# Fitting a nanobody to a PDZ domain

An arginine stands in a loop beside the binding groove of this target, a PDZ domain-containing protein from Trichonephila inaurata madagascariensis. The binder is a nanobody whose CDR3 loop lies along that groove, between a strand and a helix.

Target sequence: MAFQRPFLISLKRSDSSNRWGFGINGGKDYGEPIRVQSVIDDSLAEKSGLREGDEIIQVGRVNVQDLNLGQVHELLARCGNKIEMFIVR

Starting nanobody: QVQLVESGGGLVQAGGSLRLSCAASGRTFSLGSMGWFRQAPGKEREFVAAINRSGGSTYYADSVKGRFTISRDNAKNTVYLQMNSLKPEDTAVYYCAAVENDSGEHTIWVDYDYWGQGTQVTVSS

Backbone model:
């Protein structure tokens, strides 16, 4: 198994009218890690360095490895205009 | 330029059923994934269900799996939420949401381009 060091991706926007442009799938209820499933071309997410296939292991200060998809979606929605995530690529 | 209008909410006894509809109007040809969210008083808005553009992929929150079914009719630009075996915990304002120009399959989007105004669902014991 190849080990990859987690690293920080930080997304910032001026207000919620600027869509992040990424989506997720996975989670504990599916028996899979939370992963970035899609990133829209030229989106804030893409410009900030997020890539399809990235595993999200932490959102802000919250480890997400034992959370289900809905819980992680809620965490991301609560971040407002700044999302900090630790990811494995 | 897209408007979403929810309907079908109301008061229902526990164990009952409701079918919510969300009609999209305006420049709807580019709409992709759609979903349902809900917000109970004093709680954060939470994900309920999502469906991709074709209707081939659906996703549900754990709390509603087996009881709720999302579907869509692209000819009518409408998404539905069939809610069976309703519980008092399902009481909330239900919101419809949609993504424009999405390219992903099997994706639960973190944010959506359009939101409806919501429809109240109240489940009594």
């Amino acid at each position: 198994m190849a080990f990859q060091r987690p690293f920080l991706i930080s997304l910032k926007r001026s207000d919620s009218s600027n869509r992040w442009g990424f989506g997720i799938n996975g989670g504990k209820d599916y028996g899979e890690p939370i992963r970035v499933q899609s990133v829209i071309d030229d989106s804030l997410a893409e410009k900030s360095g997020l890539r399809e296939g990235d595993e999200i292991i932490q959102v802000g200060r919250v480890n997400v490895q034992d959370l289900n998809l809905g819980q992680v979606h809620e965490l991301l929605a609560r971040c407002g205009n700044k999302i900090e995530m630790f990811i494995v690529r | 330029q897209v408007q979403l209008v929810e309907s079908g909410g109301g008061l229902v006894q526990a164990g009952g059923s409701l079918r919510l509809s969300c009609a999209a109007s305006g420049r709807t040809f580019s709409l992709g994934s759609m979903g349902w969210f809900r917000q109970a008083p004093g709680k954060e808005r939470e994900f309920v269900a999502a469906i991709n553009r074709s209707g081939g992929s659906t996703y549900y929150a754990d709390s509603v799996k087996g009881r709720f079914t999302i579907s869509r009719d692209n000819a009518k630009n409408t998404v539905y939420l069939q809610m069976n075996s309703l519980k008092p915990e399902d009481t909330a304002v239900y919101y419809c949401a949609a993504v424009e120009n999405d390219s992903g399959e099997h994706t639960i989007w973190v944010d959506y381009d359009y939101w409806g105004q919501g429809t109240q669902v109240t489940v009594s014991s």

Numbering is sequential along each chain, with no antibody scheme applied. All structures and effects on binding are computed estimates that no experiment has checked.

That arginine is the target's Arg19. Nearby, its Phe22 to Asn25 form the strand, while Leu69, His73 and Leu76 belong to the helix. Each mutant carries a replacement in the nanobody and is compared with the parent sequence, the best design up to that point.

## 1. Tyr112Val

Problem: What happens when Tyr112Val puts a small branched side chain in place of a CDR3 aromatic?

Solution: Predicted affinity decreases sharply. Tyr112 only grazes the target's His73, and the mutant cannot be placed reliably. So light a contact hardly explains the loss; the ring may instead support the loop's shape.

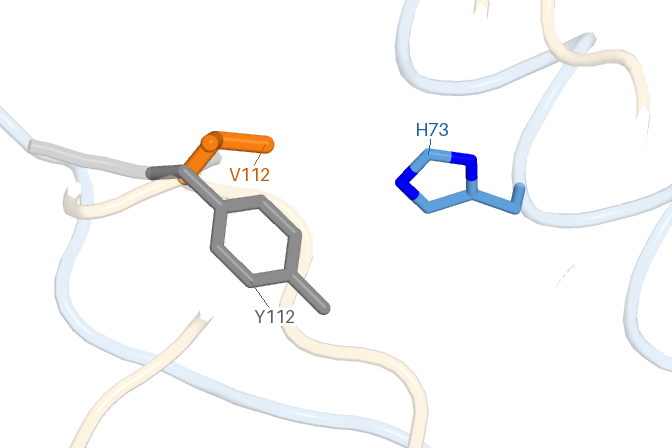
Tyr112Val beside the target's His73, with the old side chain gray, the new one orange and target residues blue. These views use one predicted model apiece and draw its polar contacts as dashes; some don't hold up in repeat predictions, and the text doesn't count them.

## 2. Asp113Ser

Problem: How does Asp113Ser, which removes a negative charge from CDR3, affect binding?

Solution: It decreases predicted affinity. Asp113 rests against the target's Arg19 in a salt bridge. The mutant's pose is uncertain, but a neutral hydroxyl probably cannot replace that charge pairing.

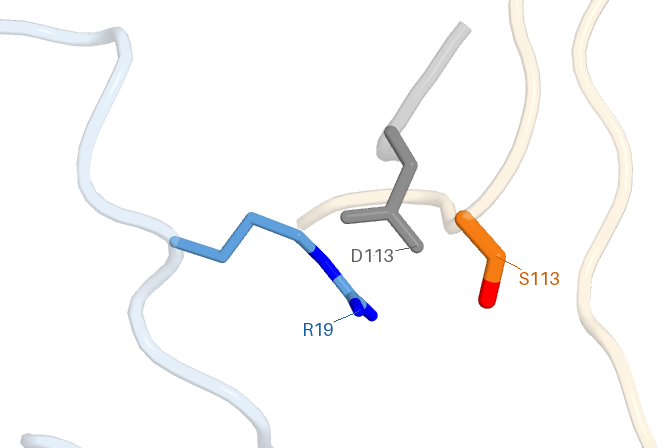
Asp113Ser with the target's Arg19.

## 3. Val110Tyr

Problem: What does the added bulk of Val110Tyr do in CDR3?

Solution: A large decrease in predicted affinity follows. Val110 hydrogen-bonds backbone to backbone with the target's Phe22 and nestles against Phe22 and Leu76. No dependable pose emerges with tyrosine, which may be too large for this hydrophobic pocket.

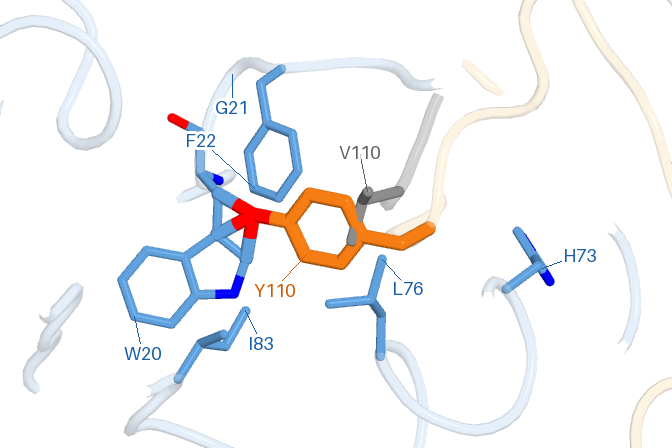
Val110Tyr among the target's Trp20, Gly21, Phe22, His73, Leu76 and Ile83.

## 4. His106Arg

Problem: How does His106Arg, a longer and positively charged side chain in CDR3, compare?

Solution: Predicted affinity is essentially unchanged, and the parent sequence stays. Histidine and arginine both hydrogen-bond to the target's Asn25 through their backbone, which may be why the side chain matters little.

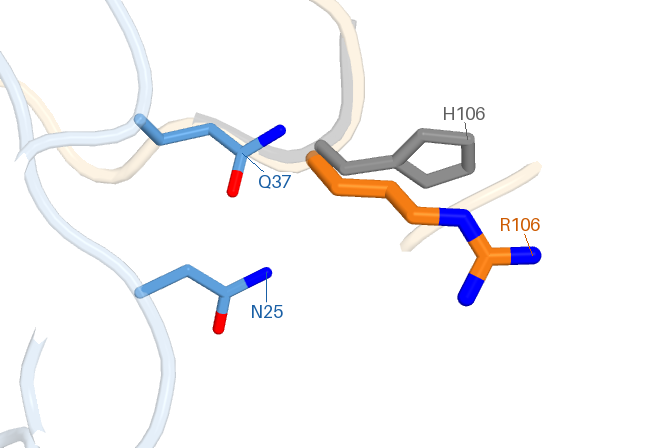
His106Arg near the target's Asn25 and Gln37.

## 5. Gly104Leu

Problem: What follows when Gly104Leu adds a hydrophobic side chain to CDR3?

Solution: Predicted affinity decreases. Gly104 just brushes the target's Ser38, and the mutant's placement is unresolved. The contacts give no clear cause, though the loop may need glycine's flexibility or small size.

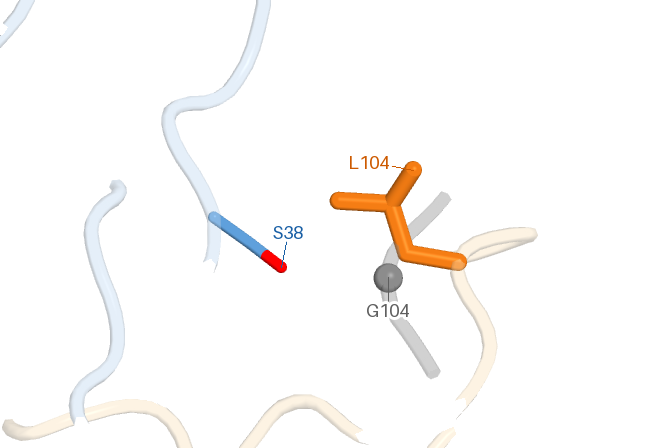
Gly104Leu, laid onto the parent sequence's pose, beside the target's Ser38.

## 6. Asp113Tyr

Problem: How does an aromatic ring fare near the end of CDR3, in Asp113Tyr?

Solution: The mutant's predicted affinity decreases, and its pose is uncertain. Tyrosine could in principle stack against the target's Arg19, but like serine it cannot form aspartate's salt bridge. The missing charge is the likely common cause.

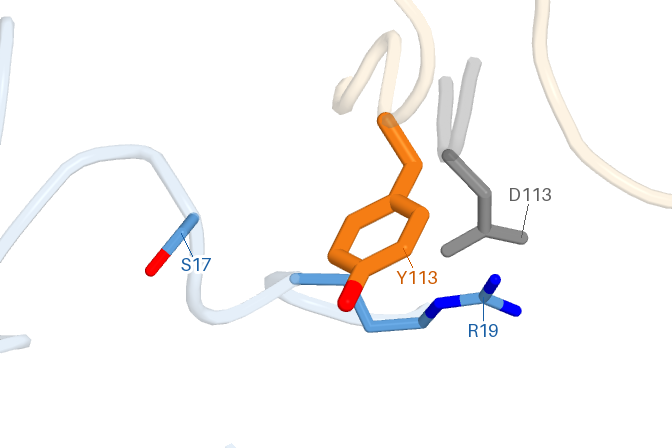
Asp113Tyr with the target's Ser17 and Arg19.

## 7. Tyr112Lys

Problem: What is the effect of Tyr112Lys, which brings a flexible, charged chain into CDR3?

Solution: Predicted affinity decreases steeply. Tyrosine's faint contact with the target's His73 again explains little, and the mutant has no trustworthy pose. Since valine and lysine differ so much, losing the ring probably matters more than what replaces it.

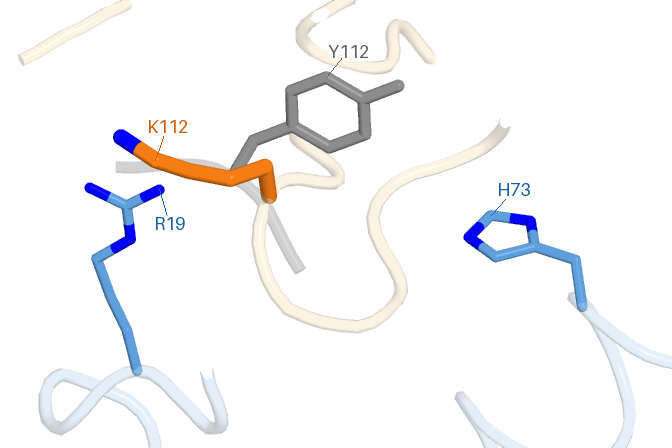
Tyr112Lys near the target's Arg19 and His73.

## 8. Asp111Tyr

Problem: What does exchanging a CDR3 acid for an aromatic do in Asp111Tyr?

Solution: It greatly decreases predicted affinity. Asp111 forms salt bridges with the target's Arg13 and Arg19, lies against Arg19 and Trp20, and hydrogen-bonds to the Trp20 backbone. The mutant cannot be positioned with confidence; a neutral ring seems poorly suited to this positive loop.

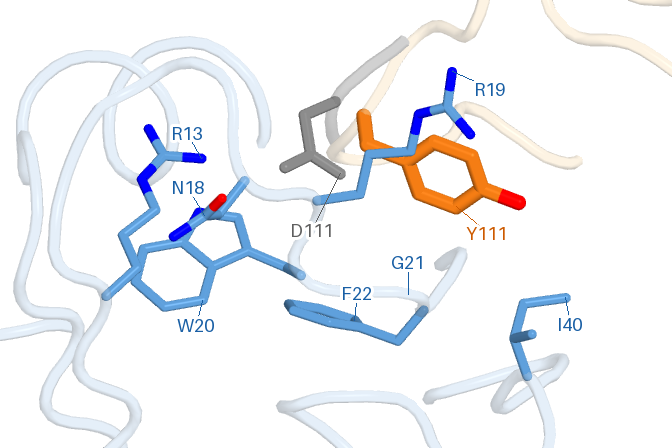
Asp111Tyr among the target's Arg13, Asn18, Arg19, Trp20, Gly21, Phe22 and Ile40.

## 9. Val110Ser

Problem: How does Val110Ser, a smaller and polar side chain in CDR3, affect binding?

Solution: Predicted affinity decreases, with no reliable pose. Serine offers little of the nonpolar surface that valine presents to the target's Phe22 and Leu76. Taken with tyrosine, this suggests a pocket selective for both size and hydrophobicity.

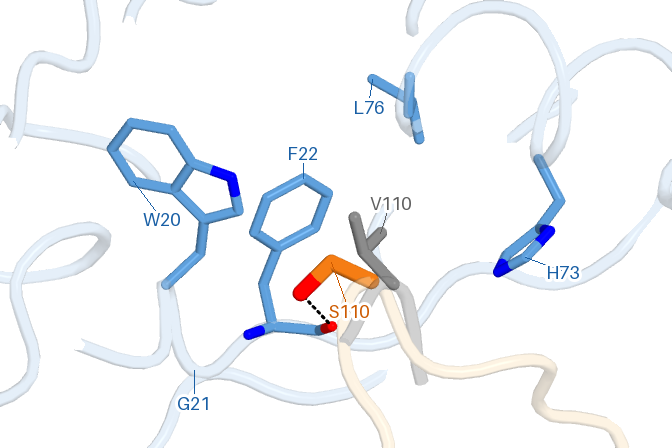
Val110Ser among the target's Trp20, Gly21, Phe22, His73 and Leu76.

## 10. Tyr59Arg

Problem: What happens when Tyr59Arg trades a CDR2 ring for a long, basic side chain?

Solution: Predicted affinity increases greatly, and this mutant becomes the parent sequence. Tyr59 simply leans on the target's Asn25, whereas Arg59 hydrogen-bonds to it and also lies against Tyr30 and Leu69. Reach combined with a polar tip probably explains the gain. It comes even though the nanobody's Val99 loses contact with the target's Arg19, and Thr107 no longer packs against the target's Ser38.

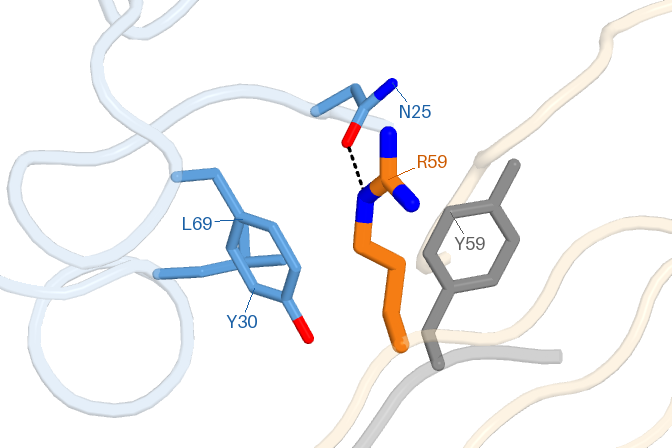
Tyr59Arg with the target's Asn25, Tyr30 and Leu69.

## 11. Ile108Pro

Problem: How does the rigid ring introduced by Ile108Pro affect CDR3?

Solution: There is a steep decrease in predicted affinity. Ile108 pairs its backbone with the target's Ile24 and touches Leu69 and His73. Proline keeps the pairing and His73 but loses Leu69, suggesting that it fills the space less well. Elsewhere, the nanobody's Val110 gains contact with the target's Ile24, while Lys65 stops resting on the target's Asp29.

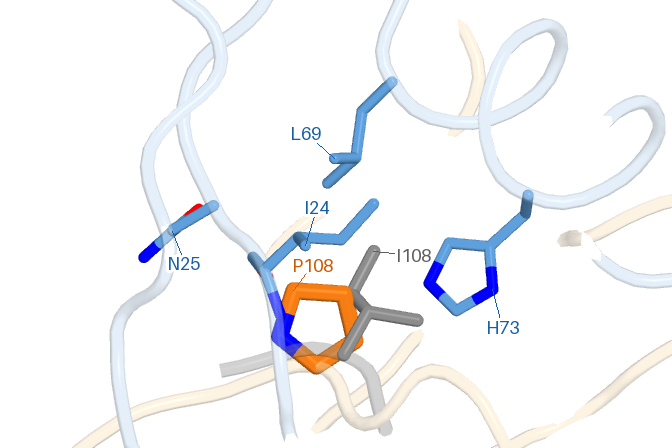
Ile108Pro with the target's Ile24, Asn25, Leu69 and His73.

## 12. Ile108Tyr

Problem: What does a larger side chain do at the same position, in Ile108Tyr?

Solution: Predicted affinity decreases sharply. Tyrosine keeps the backbone bond to the target's Ile24 and the Leu69 contact, but loses His73. The nanobody's Val99 and Thr107 regain their earlier contacts without compensating. Proline and tyrosine each miss one helix residue, so isoleucine's shape may matter because it reaches both.

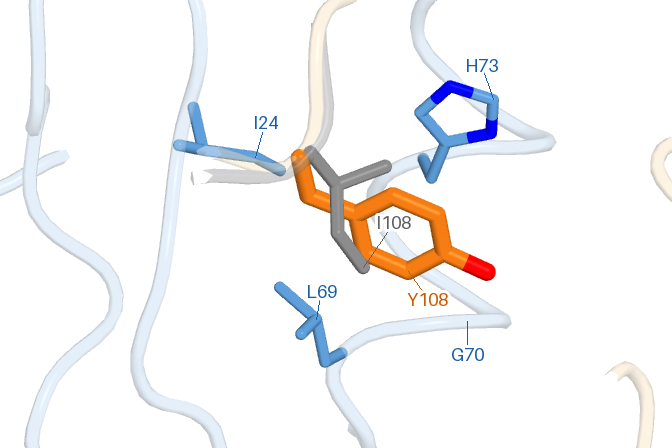
Ile108Tyr with the target's Ile24, Leu69, Gly70 and His73.

## 13. Arg59Val

Problem: What follows when Arg59Val makes this CDR2 side chain short and nonpolar?

Solution: Predicted affinity decreases. Valine still touches the target's Leu69 but gives up Tyr30 and the Asn25 hydrogen bond, and the nanobody's Lys65 loses its packing against the target's Asp29. Like tyrosine, valine seems to supply only part of what arginine offers.

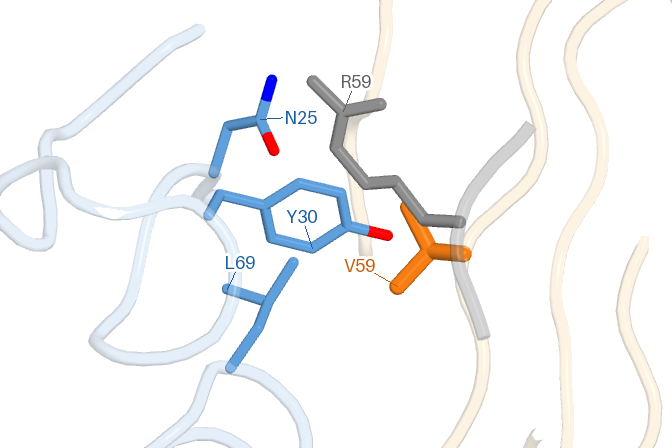
Arg59Val with the target's Asn25, Tyr30 and Leu69.

## 14. Asp111Asn

Problem: How does Asp111Asn, which keeps the shape but removes the charge, change binding?

Solution: The decrease in predicted affinity is large. Asparagine preserves the contacts with the target's Arg19 and Trp20, including the Trp20 backbone bond, but loses the salt bridge to Arg13. Elsewhere, the nanobody's Asp62 gains a hydrogen bond to the target's Asn68, and Lys65 stops resting on Asp29. With tyrosine also unfavorable, charge appears decisive here.

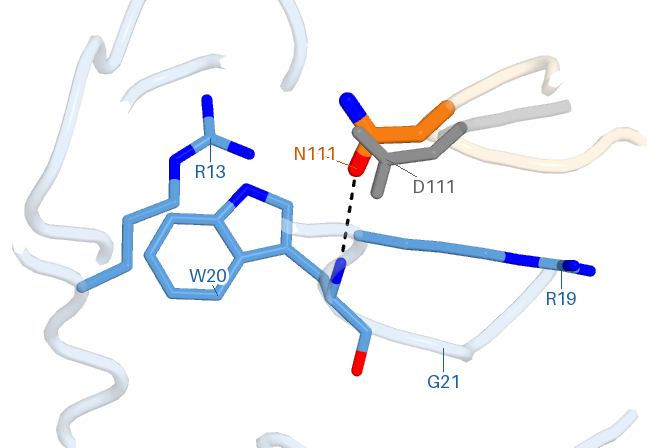
Asp111Asn with the target's Arg13, Arg19, Trp20 and Gly21.

## 15. Glu105Asn

Problem: What is the effect of Glu105Asn, a shorter and neutral side chain in CDR3?

Solution: Predicted affinity increases, and the replacement joins Arg59 in the parent sequence. Glu105 makes a backbone hydrogen bond to the target's Gln37, while Asn105 has no persistent target contact. The contacts therefore do not explain the gain; loop shape or overall charge may contribute.

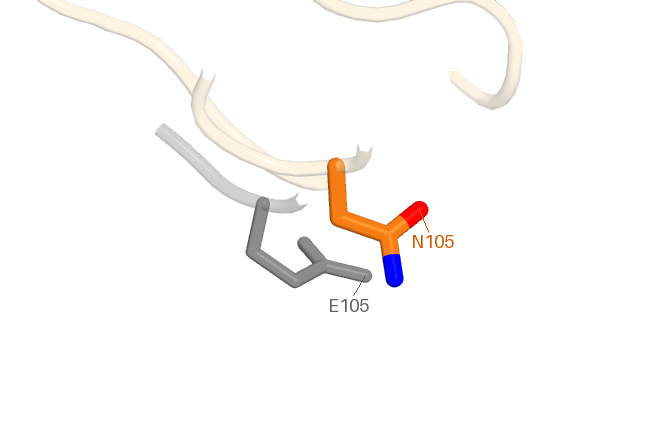
Glu105Asn, with no target residue close enough to draw.

## 16. Asp113Gly

Problem: What happens when Asp113Gly removes this CDR3 side chain altogether?

Solution: It decreases predicted affinity. The salt bridge to the target's Arg19 disappears, leaving only a glancing contact, and the nanobody's Asp62 loses its packing against the target's Asp29. Serine, tyrosine and glycine all point to the value of a negative charge here.

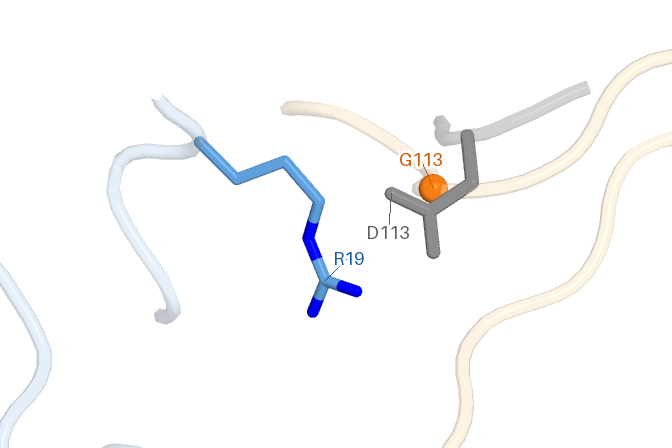
Asp113Gly with the target's Arg19.

## 17. Val110Ser

Problem: How does Val110Ser behave now that the parent sequence carries Tyr59Arg+Glu105Asn?

Solution: Predicted affinity decreases, this time sharply. Valine still pairs with the target's Phe22 and fits against Phe22 and Leu76, whereas the mutant has no credible pose. The replacements elsewhere do not appear to relieve the need to fill this pocket.

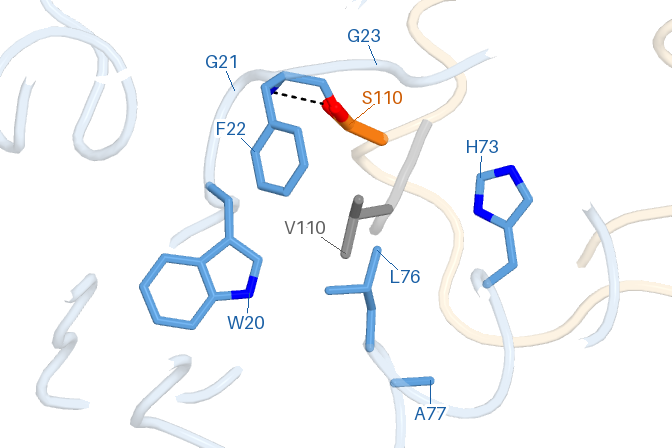
Val110Ser among the target's Trp20, Gly21, Phe22, Gly23, His73, Leu76 and Ala77.

## 18. Gly55Ser

Problem: What does Gly55Ser do by adding a small polar side chain to CDR2?

Solution: Predicted affinity increases, and the replacement is kept. Neither residue touches the target consistently, and the nanobody's His106 loses its backbone bond to the target's Asn25. The contacts leave the gain unexplained, although serine might steady CDR2.

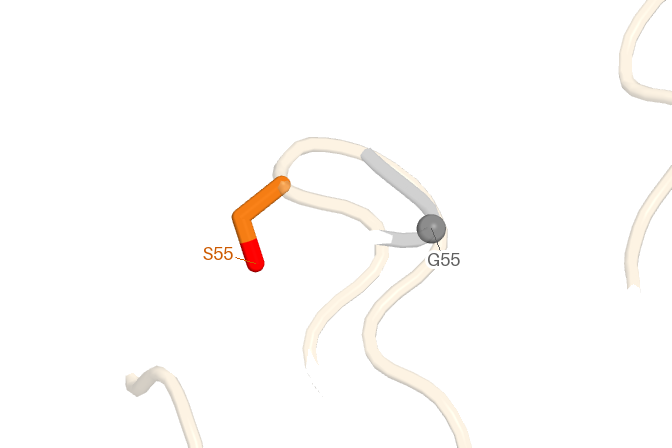
Gly55Ser, with the old binder laid onto the new pose and no target residue close enough to draw.

## What this target wants from a binder

The best design is Gly55Ser+Tyr59Arg+Glu105Asn. Its predicted affinity is far higher than that of the starting nanobody, and its interface is modeled with confidence.

Final nanobody: QVQLVESGGGLVQAGGSLRLSCAASGRTFSLGSMGWFRQAPGKEREFVAAINRSSGSTRYADSVKGRFTISRDNAKNTVYLQMNSLKPEDTAVYYCAAVENDSGNHTIWVDYDYWGQGTQVTVSS

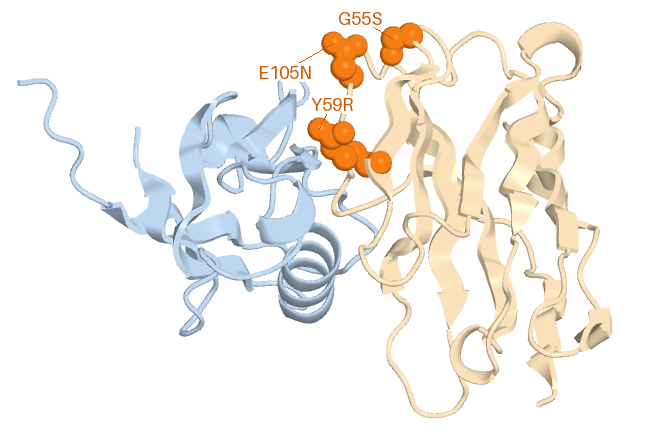
The final complex, with the target pale blue, the binder pale orange and side chains that differ from the start as orange spheres.

The predictions favor a CDR3 that pairs its backbone with the target's strand and presents branched hydrophobic side chains to the helix: Ile108 against the target's Leu69 and His73, and Val110 against its Phe22 and Leu76. Between them, the nanobody's Trp109 spreads across the target's Arg19, Gly21 to Gly23, Ser38 and Ile40, although no mutant tests it.

They also favor acids facing the arginine loop, with Asp111 paired to the target's Arg13 and Asp113 to its Arg19. In CDR2, the long, hydrogen-bonding Arg59 suits the target's Asn25, Tyr30 and Leu69. Ser55 and Asn105 raise predicted affinity without steady contacts, and position 106 tolerates histidine or arginine.

The changes to avoid, on these predictions, are neutralizing Asp111 or Asp113, placing proline or tyrosine at 108, and making Val110 bulky or polar. Tyr112 and Gly104 are also best retained, despite how little they touch the target.